Substitutions in an antibody Fv against a bacterial DUF5619 domain-containing protein

The target is a bacterial DUF5619 domain-containing protein: METCVPLRRDMLVNPVDIRVDDPSLDFAAAKKIADEAARRISPDATLLAWFDRKEGAFSPVWGCSGRAKPSWLVYAESRGGNIVIDINDEAYVFVYLG

The starting Fv, numbered sequentially along each chain, is: VH: QVQLVQSGSELKKPGASVKVSCKASGYTDTFGESHWVRQAPGQGLEWMGWILIDSGKPTYADDFKGRFVFSLDTSVSTAYLQISSLKAEDTAVYYCARMTDDWDWKDYWGQGTLVTVSS VL: DIVMTQSPLSLPVTPGEPASISCKSSQSLRLSLYGEDLLAWYLQKPGQSPQLLIYWASDRASGVPDRFSGSGSGTDFTLKISRVEAEDVGVYYCKQDNYRGAFGQGTKLEIK

Modelled complex:
Amino acid sequence: METCVPLRRDMLVNPVDIRVDDPSLDFAAAKKIADEAARRISPDATLLAWFDRKEGAFSPVWGCSGRAKPSWLVYAESRGGNIVIDINDEAYVFVYLG
Amino acid sequence: QVQLVQSGSELKKPGASVKVSCKASGYTDTFGESHWVRQAPGQGLEWMGWILIDSGKPTYADDFKGRFVFSLDTSVSTAYLQISSLKAEDTAVYYCARMTDDWDWKDYWGQGTLVTVSS
Amino acid sequence: DIVMTQSPLSLPVTPGEPASISCKSSQSLRLSLYGEDLLAWYLQKPGQSPQLLIYWASDRASGVPDRFSGSGSGTDFTLKISRVEAEDVGVYYCKQDNYRGAFGQGTKLEIK
């Protein structure tokens, strides 16, 4: 059985931290906030990967290999991802190509 | 099941344009990229670049910056490769490919589209 | 762009015997912060589209038999087939899966 490496903050490179004080925050709302923040850094920022801790969901879904970082984060960085938006202490993480 | 179906073979003259389509079926619009790969007759695979499914932002390999344009129509789950100012050296099979959007680590390739450029 | 160099380019093998294919990259494929080697191996069987065999240098893709194994790191990588079967004929490509991917020239595996 493959074991996914849990995300830790020290795996993120230069994250932009956003605090959203809304207990009903869901993925769609978090993504909208992250998209807006990413576009302020780079107007053509393009989403490569994301993580949703509450749902235990992420994209892209590459198999877990027990490696040093989650596969979705390795994917995003291998594709040149350079904008990291971290909402509510890794409740939602979004990685963009700027 | 996930399938990539490409448009049929094309016979073109130098200077013309061609647009190859790659339709995804059994597949929801998801994250990732669609790749384009060229294989000239009797030759190896050449990676041409990719287009991000979500945004339509393309990335081209250095040798394919210029006459080659990637695009998407997400309403019909189709990626396109357009080649302008065709040259005889563009004669090749063109493949589209996508990674699976689940964790089974499988990729999907179209059947290839032969484009022949001759006078 | 990174150049991927394969050897040998032609590999005749007797069925049941092992095969080994080398791939060298012009630059390290390791993301030093992450420790992953972003090297994939593909097989293109005669008349077919390519298919993924190995990702991240050593991990088998779904449905790939365990007779296929990948190893190596940095710039030097190897694909091994422990016992070649008739269905293994085709052209094998390494591909760097890092930013701006590239294929090797291919290794044609044939039954002799």

All structures and binding changes here are computed predictions, not measurements.

The first mutant is heavy K57T + light Y99L. The lysine pairs with target D44 and touches L97, while the tyrosine contacts target S78, R79 and G80. Predicted binding is about as tight as that of the starting design, which remains the incumbent. The pose shifts, the threonine grazes target T46, and the leucine settles against target L97, so new packing may offset the losses.

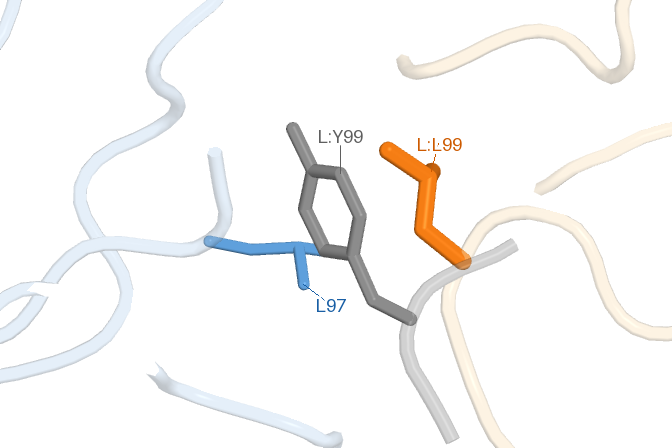
Light Y99L near target L97, with the old binder overlaid on the new pose, the old side chain gray, the new one orange and target residues blue. Each close-up shows one of several predicted models, with close polar atoms joined by dashes; the text follows the consensus of the predictions, so the two can differ.

Heavy L52V + light D97M changes a leucine resting on target T46 and L48 and an aspartate salt-bridged to target R79. The swap is predicted to leave a far weaker binder. No reliable pose emerges, so reduced packing and the missing charge are only suspects.

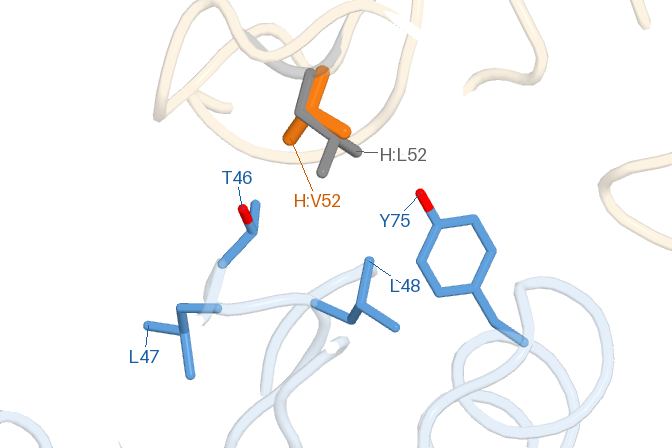
Heavy L52V with target T46, L47, L48 and Y75.

In heavy M99H + heavy T100S, the original methionine just brushes target W62 and the threonine has no lasting contact. The computed effect on binding is favorable, and this mutant becomes the incumbent. The new residues touch no more than the old, although heavy W103 gains target C4. The contacts do not clearly explain the improvement.

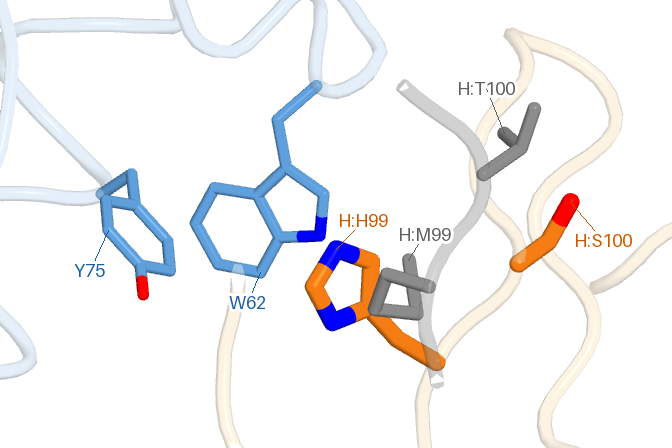
Heavy M99H + heavy T100S with target W62 and Y75.

Heavy H99W + light D59H + light Y99N alters, respectively, a glancing contact with target W62, a salt bridge to R67, and contacts with S78 through G80. We expect weaker binding than the incumbent's. The tryptophan packs against target W62, but the salt bridge disappears and the asparagine retains only target R79. Those losses plausibly outweigh the gain.

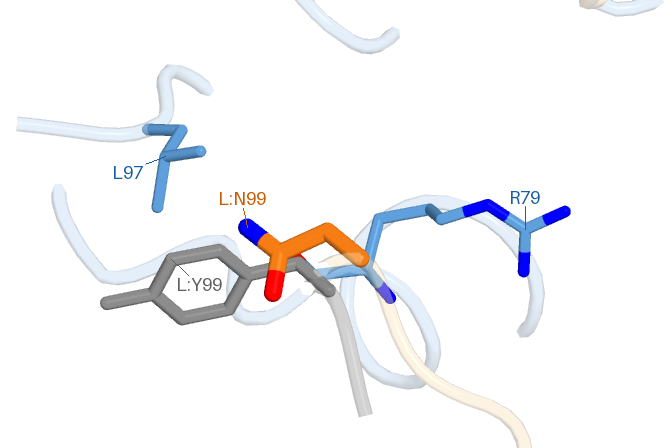
Light Y99N with target R79 and L97, the old binder overlaid on the new pose.

Heavy L52N + light L38R replaces two leucines, the first lying against target T46 and L48, the second against target S78. The result is a far looser binder in the prediction. It cannot be placed reliably, and polar side chains may suit one or both packing sites poorly.

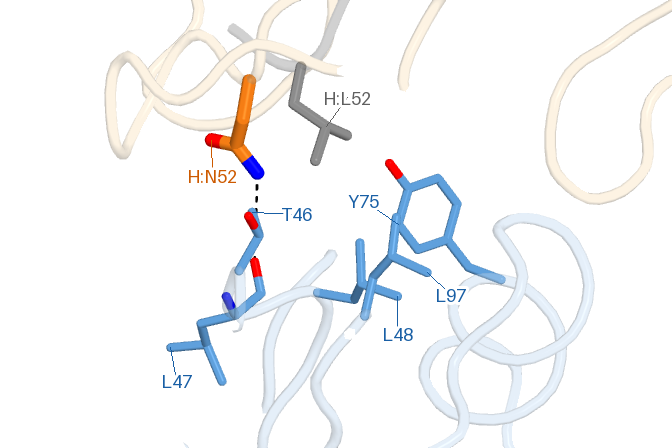
Heavy L52N with target T46, L48 and their neighbors.

In heavy S55R + light W56A, the outgoing serine touches target T46, and the tryptophan spans target W62, R67 and V74. These substitutions are predicted to weaken binding greatly. There is no dependable pose to inspect, but alanine is unlikely to replace the tryptophan's broad packing surface.

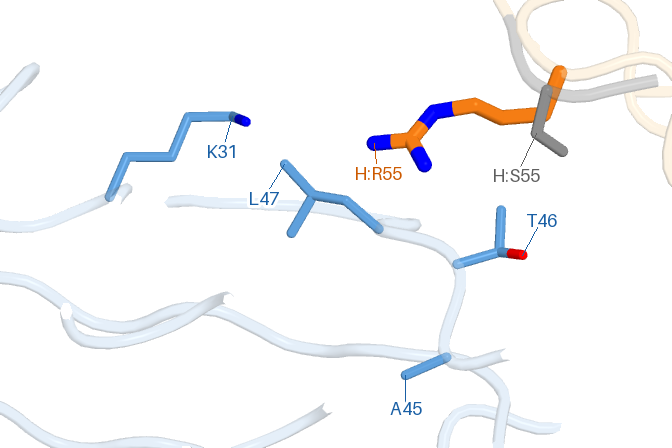
Heavy S55R with target K31, A45, T46 and L47.

Next comes heavy F31P + heavy D102Y + light E36R. The phenylalanine contacts target L48, P60 and Y75, the aspartate grazes V61, and the glutamate pairs with R67. The modelled effect on binding is unfavorable. In a different pose, the proline meets target P60 through W62, the tyrosine meets W62 and V74, and the arginine has no steady partner. Charge reversal beside target R67 may contribute.

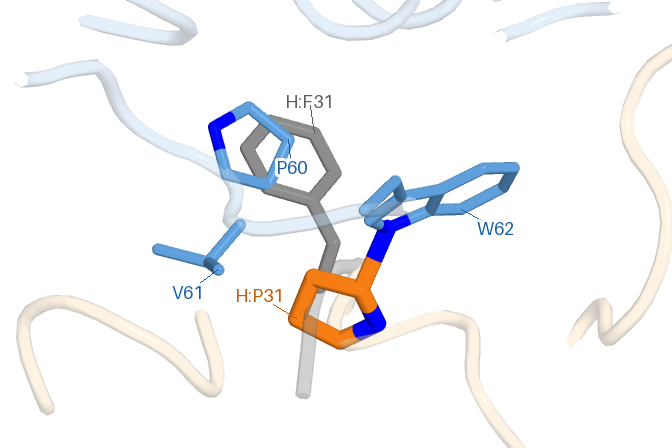
Heavy F31P with target P60, V61 and W62, the old binder overlaid on the new pose.

Heavy F31Y + light E36Q changes the same phenylalanine and glutamate, at target L48, P60 and Y75 and at target R67. We expect binding to be weaker than the incumbent's. The pose shifts, the tyrosine keeps only target P60, and the glutamine disengages. The added hydroxyl may fit poorly, the lost charge may matter, or both.

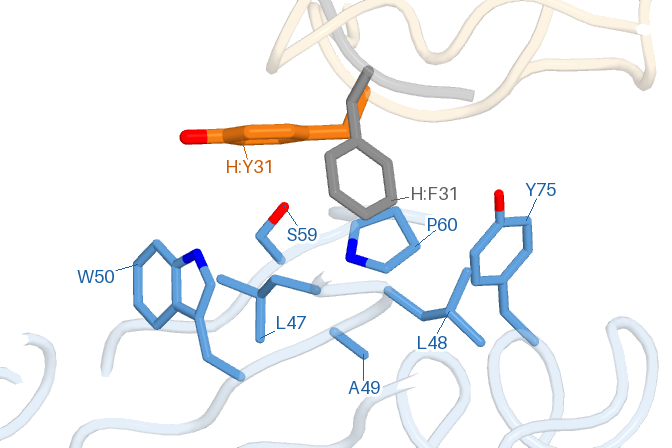
Heavy F31Y with target L47 through W50, S59, P60 and Y75.

Heavy F31S + heavy S55L + heavy W103P replaces that phenylalanine, the serine on target T46, and a tryptophan contacting target M1, C4, F58 and V61 through C64. This mutant is modelled as a far looser binder. Its pose is uncertain, but removing two aromatic side chains probably costs packing, and proline could distort CDR-H3.

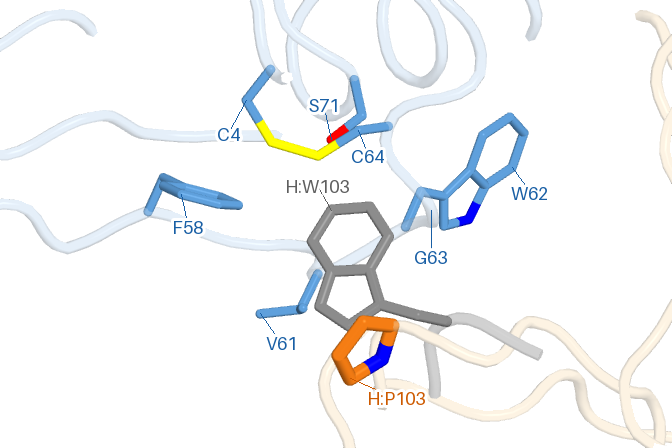
Heavy W103P with target C4, F58, V61 through C64 and S71.

Heavy D102N + light N98A changes residues that only skim target V61 and S78, respectively. The swap leaves predicted binding about equal, and the incumbent stays. Both replacements remain at the fringe of the interface, which may explain the tolerance.

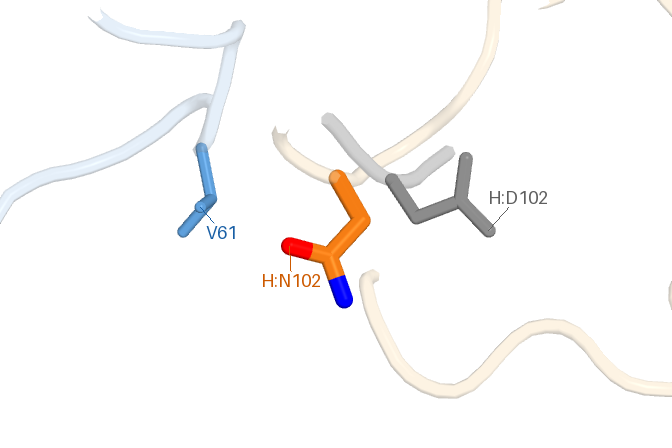
Heavy D102N with target V61.

Heavy K57R changes a lysine that, in the incumbent, touches target L97 and hydrogen bonds to the G98 backbone. Its predicted effect on binding is favorable, and it is carried forward. The arginine hydrogen bonds to target T46 and to the backbones of D44, L97 and G98. As the sole substitution it earns the credit, probably because its guanidinium group can reach several acceptors at once.

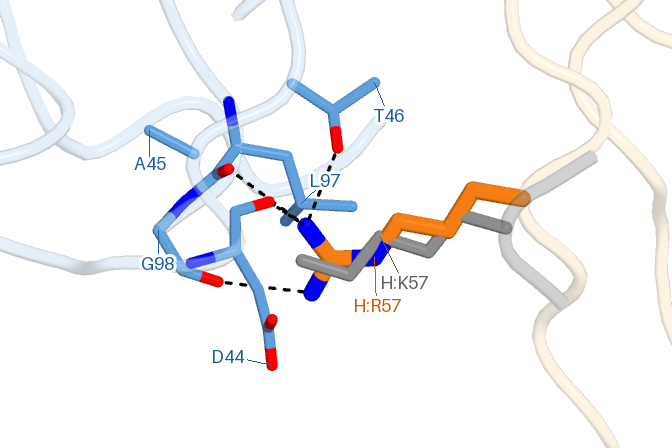
Heavy K57R with target D44, A45, T46, L97 and G98.

In heavy D101Y + light D59S, the first aspartate grazes target V61 and the second pairs with target R67. We expect binding on par with the incumbent, which is retained. The tyrosine lies against target W62 and Y75, and the serine hydrogen bonds to target R67. Together these may compensate for the lost salt bridge.

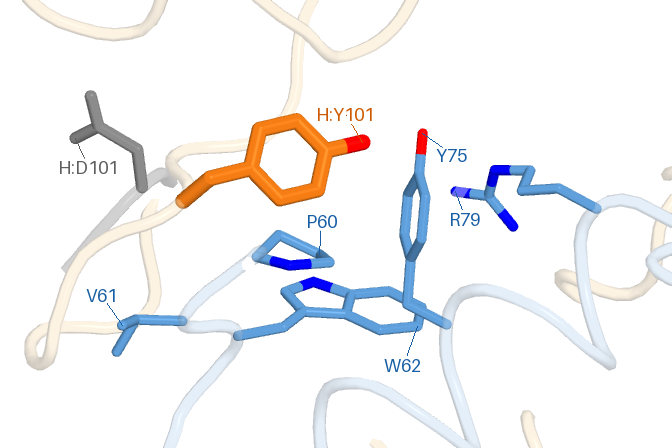
Heavy D101Y with target P60 through W62, Y75 and R79.

Heavy G32V + heavy S55R + heavy S100Y changes a glycine brushing target Y75, a serine now just brushing T46, and a serine without a steady partner. The prediction is a looser binder. The valine and tyrosine add no contact. The arginine reaches target A45 and T46 but also approaches R39, where like charges may repel.

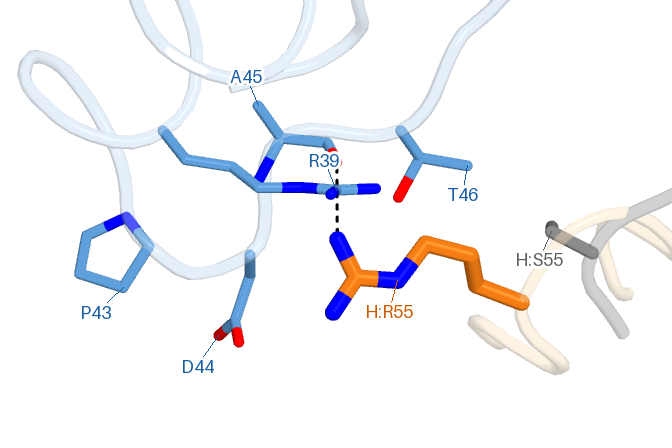
Heavy S55R with target R39 and P43 through T46.

In heavy E33V + heavy L52I, the original glutamate hydrogen bonds to target Y75 and pairs with R79, while the leucine rests on target L48. The exchange is predicted to leave a much weaker binder. Isoleucine still packs there, against target T46 and L48, whereas valine scarcely reaches Y75 or R79. The lost polar bonds are the likelier cause, though neither substitution is tested alone.

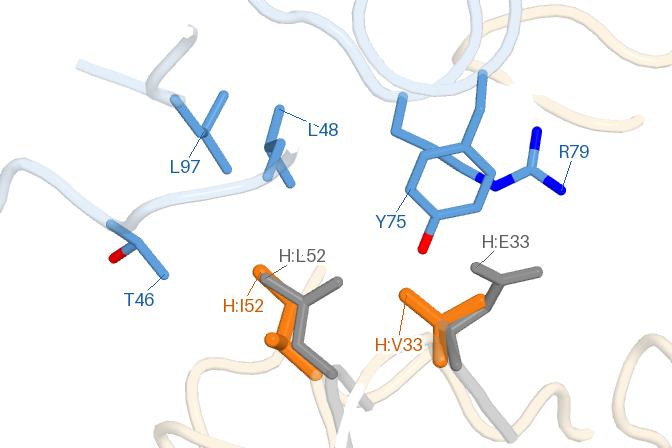
Heavy E33V + heavy L52I with target T46, L48, Y75, R79 and L97.

Heavy F31M + heavy W105Y replaces a phenylalanine now touching target L47, W50, S59 and P60, and a tryptophan on target W62. The computed effect on binding is favorable, making this the incumbent. Methionine keeps those contacts and adds target L48, A49 and a backbone hydrogen bond to S59. The tyrosine covers target W62 and G63, and heavy D29 gains target S59 and P60. Flexible methionine may fit this surface better than a rigid ring, although either substitution could be responsible.

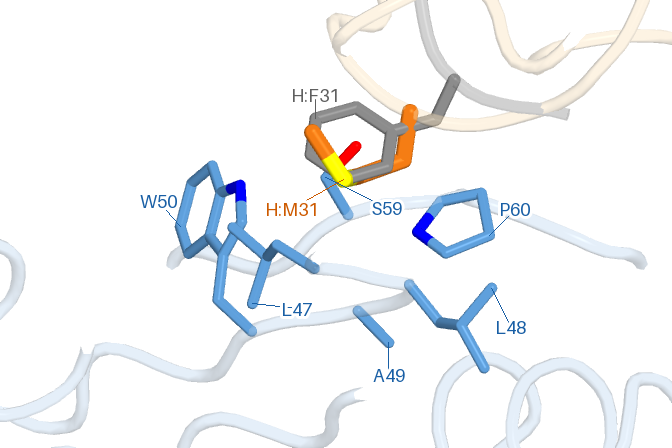
Heavy F31M with target L47 through W50, S59 and P60.

In heavy E33D + heavy D107E + light L33S, only the outgoing glutamate has steady partners, target Y75 and R79. We expect stronger binding than the incumbent's, and all three substitutions are kept. Heavy D33 preserves the hydrogen bond and salt bridge, and the other two still make no lasting contact. The contacts leave the gain unexplained.

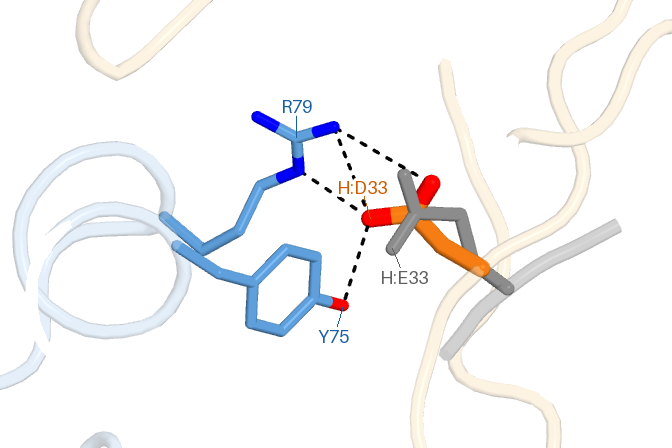
Heavy E33D with target Y75 and R79.

Heavy H35F + light L31K changes a histidine grazing target R79 and a leucine with no steady contact. Predicted binding is about as tight as before, so the incumbent stands. Neither new side chain engages the target, which probably explains the small effect.

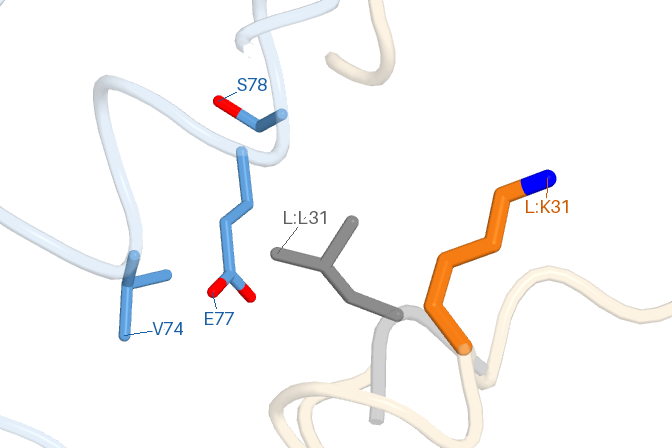
Light L31K with target V74, E77 and S78.

The best design is heavy F31M + E33D + K57R + M99H + T100S + W105Y + D107E together with light L33S. It has a confidently modelled interface and is predicted to bind far better than the start.

Its sequence is: VH: QVQLVQSGSELKKPGASVKVSCKASGYTDTMGDSHWVRQAPGQGLEWMGWILIDSGRPTYADDFKGRFVFSLDTSVSTAYLQISSLKAEDTAVYYCARHSDDWDYKEYWGQGTLVTVSS VL: DIVMTQSPLSLPVTPGEPASISCKSSQSLRLSSYGEDLLAWYLQKPGQSPQLLIYWASDRASGVPDRFSGSGSGTDFTLKISRVEAEDVGVYYCKQDNYRGAFGQGTKLEIK

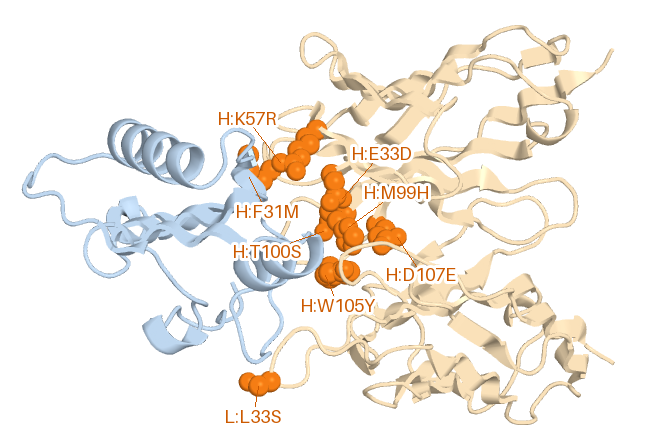
The final complex, with the target pale blue, the binder pale orange and side chains that differ from the start as orange spheres.

The predictions favor acidic residues facing the target's two interface arginines: heavy D33 and light D97 at target R79, and light E36 and D59 near target R67, although one mutant tolerates serine at light 59. They favor arginine at heavy 57 for hydrogen bonds to target T46 and nearby backbone, and apparently a flexible hydrophobic side chain at heavy 31 against target L47 through W50. Aromatic packing comes from heavy W103 and Y105 and light W56 around the target's W62 loop, and from light Y99 at target G80. Leucines at heavy 52 and light 38 cover target L48 and S78.

The predictions disfavor mutants that remove the acid at heavy 33, light 36 or light 97, shrink heavy W103 or light W56, replace either of those leucines, put proline, serine or tyrosine at heavy 31, or place arginine at heavy 55. Each of these warnings comes from combined substitutions, so it is firmer for the combination than for any single position.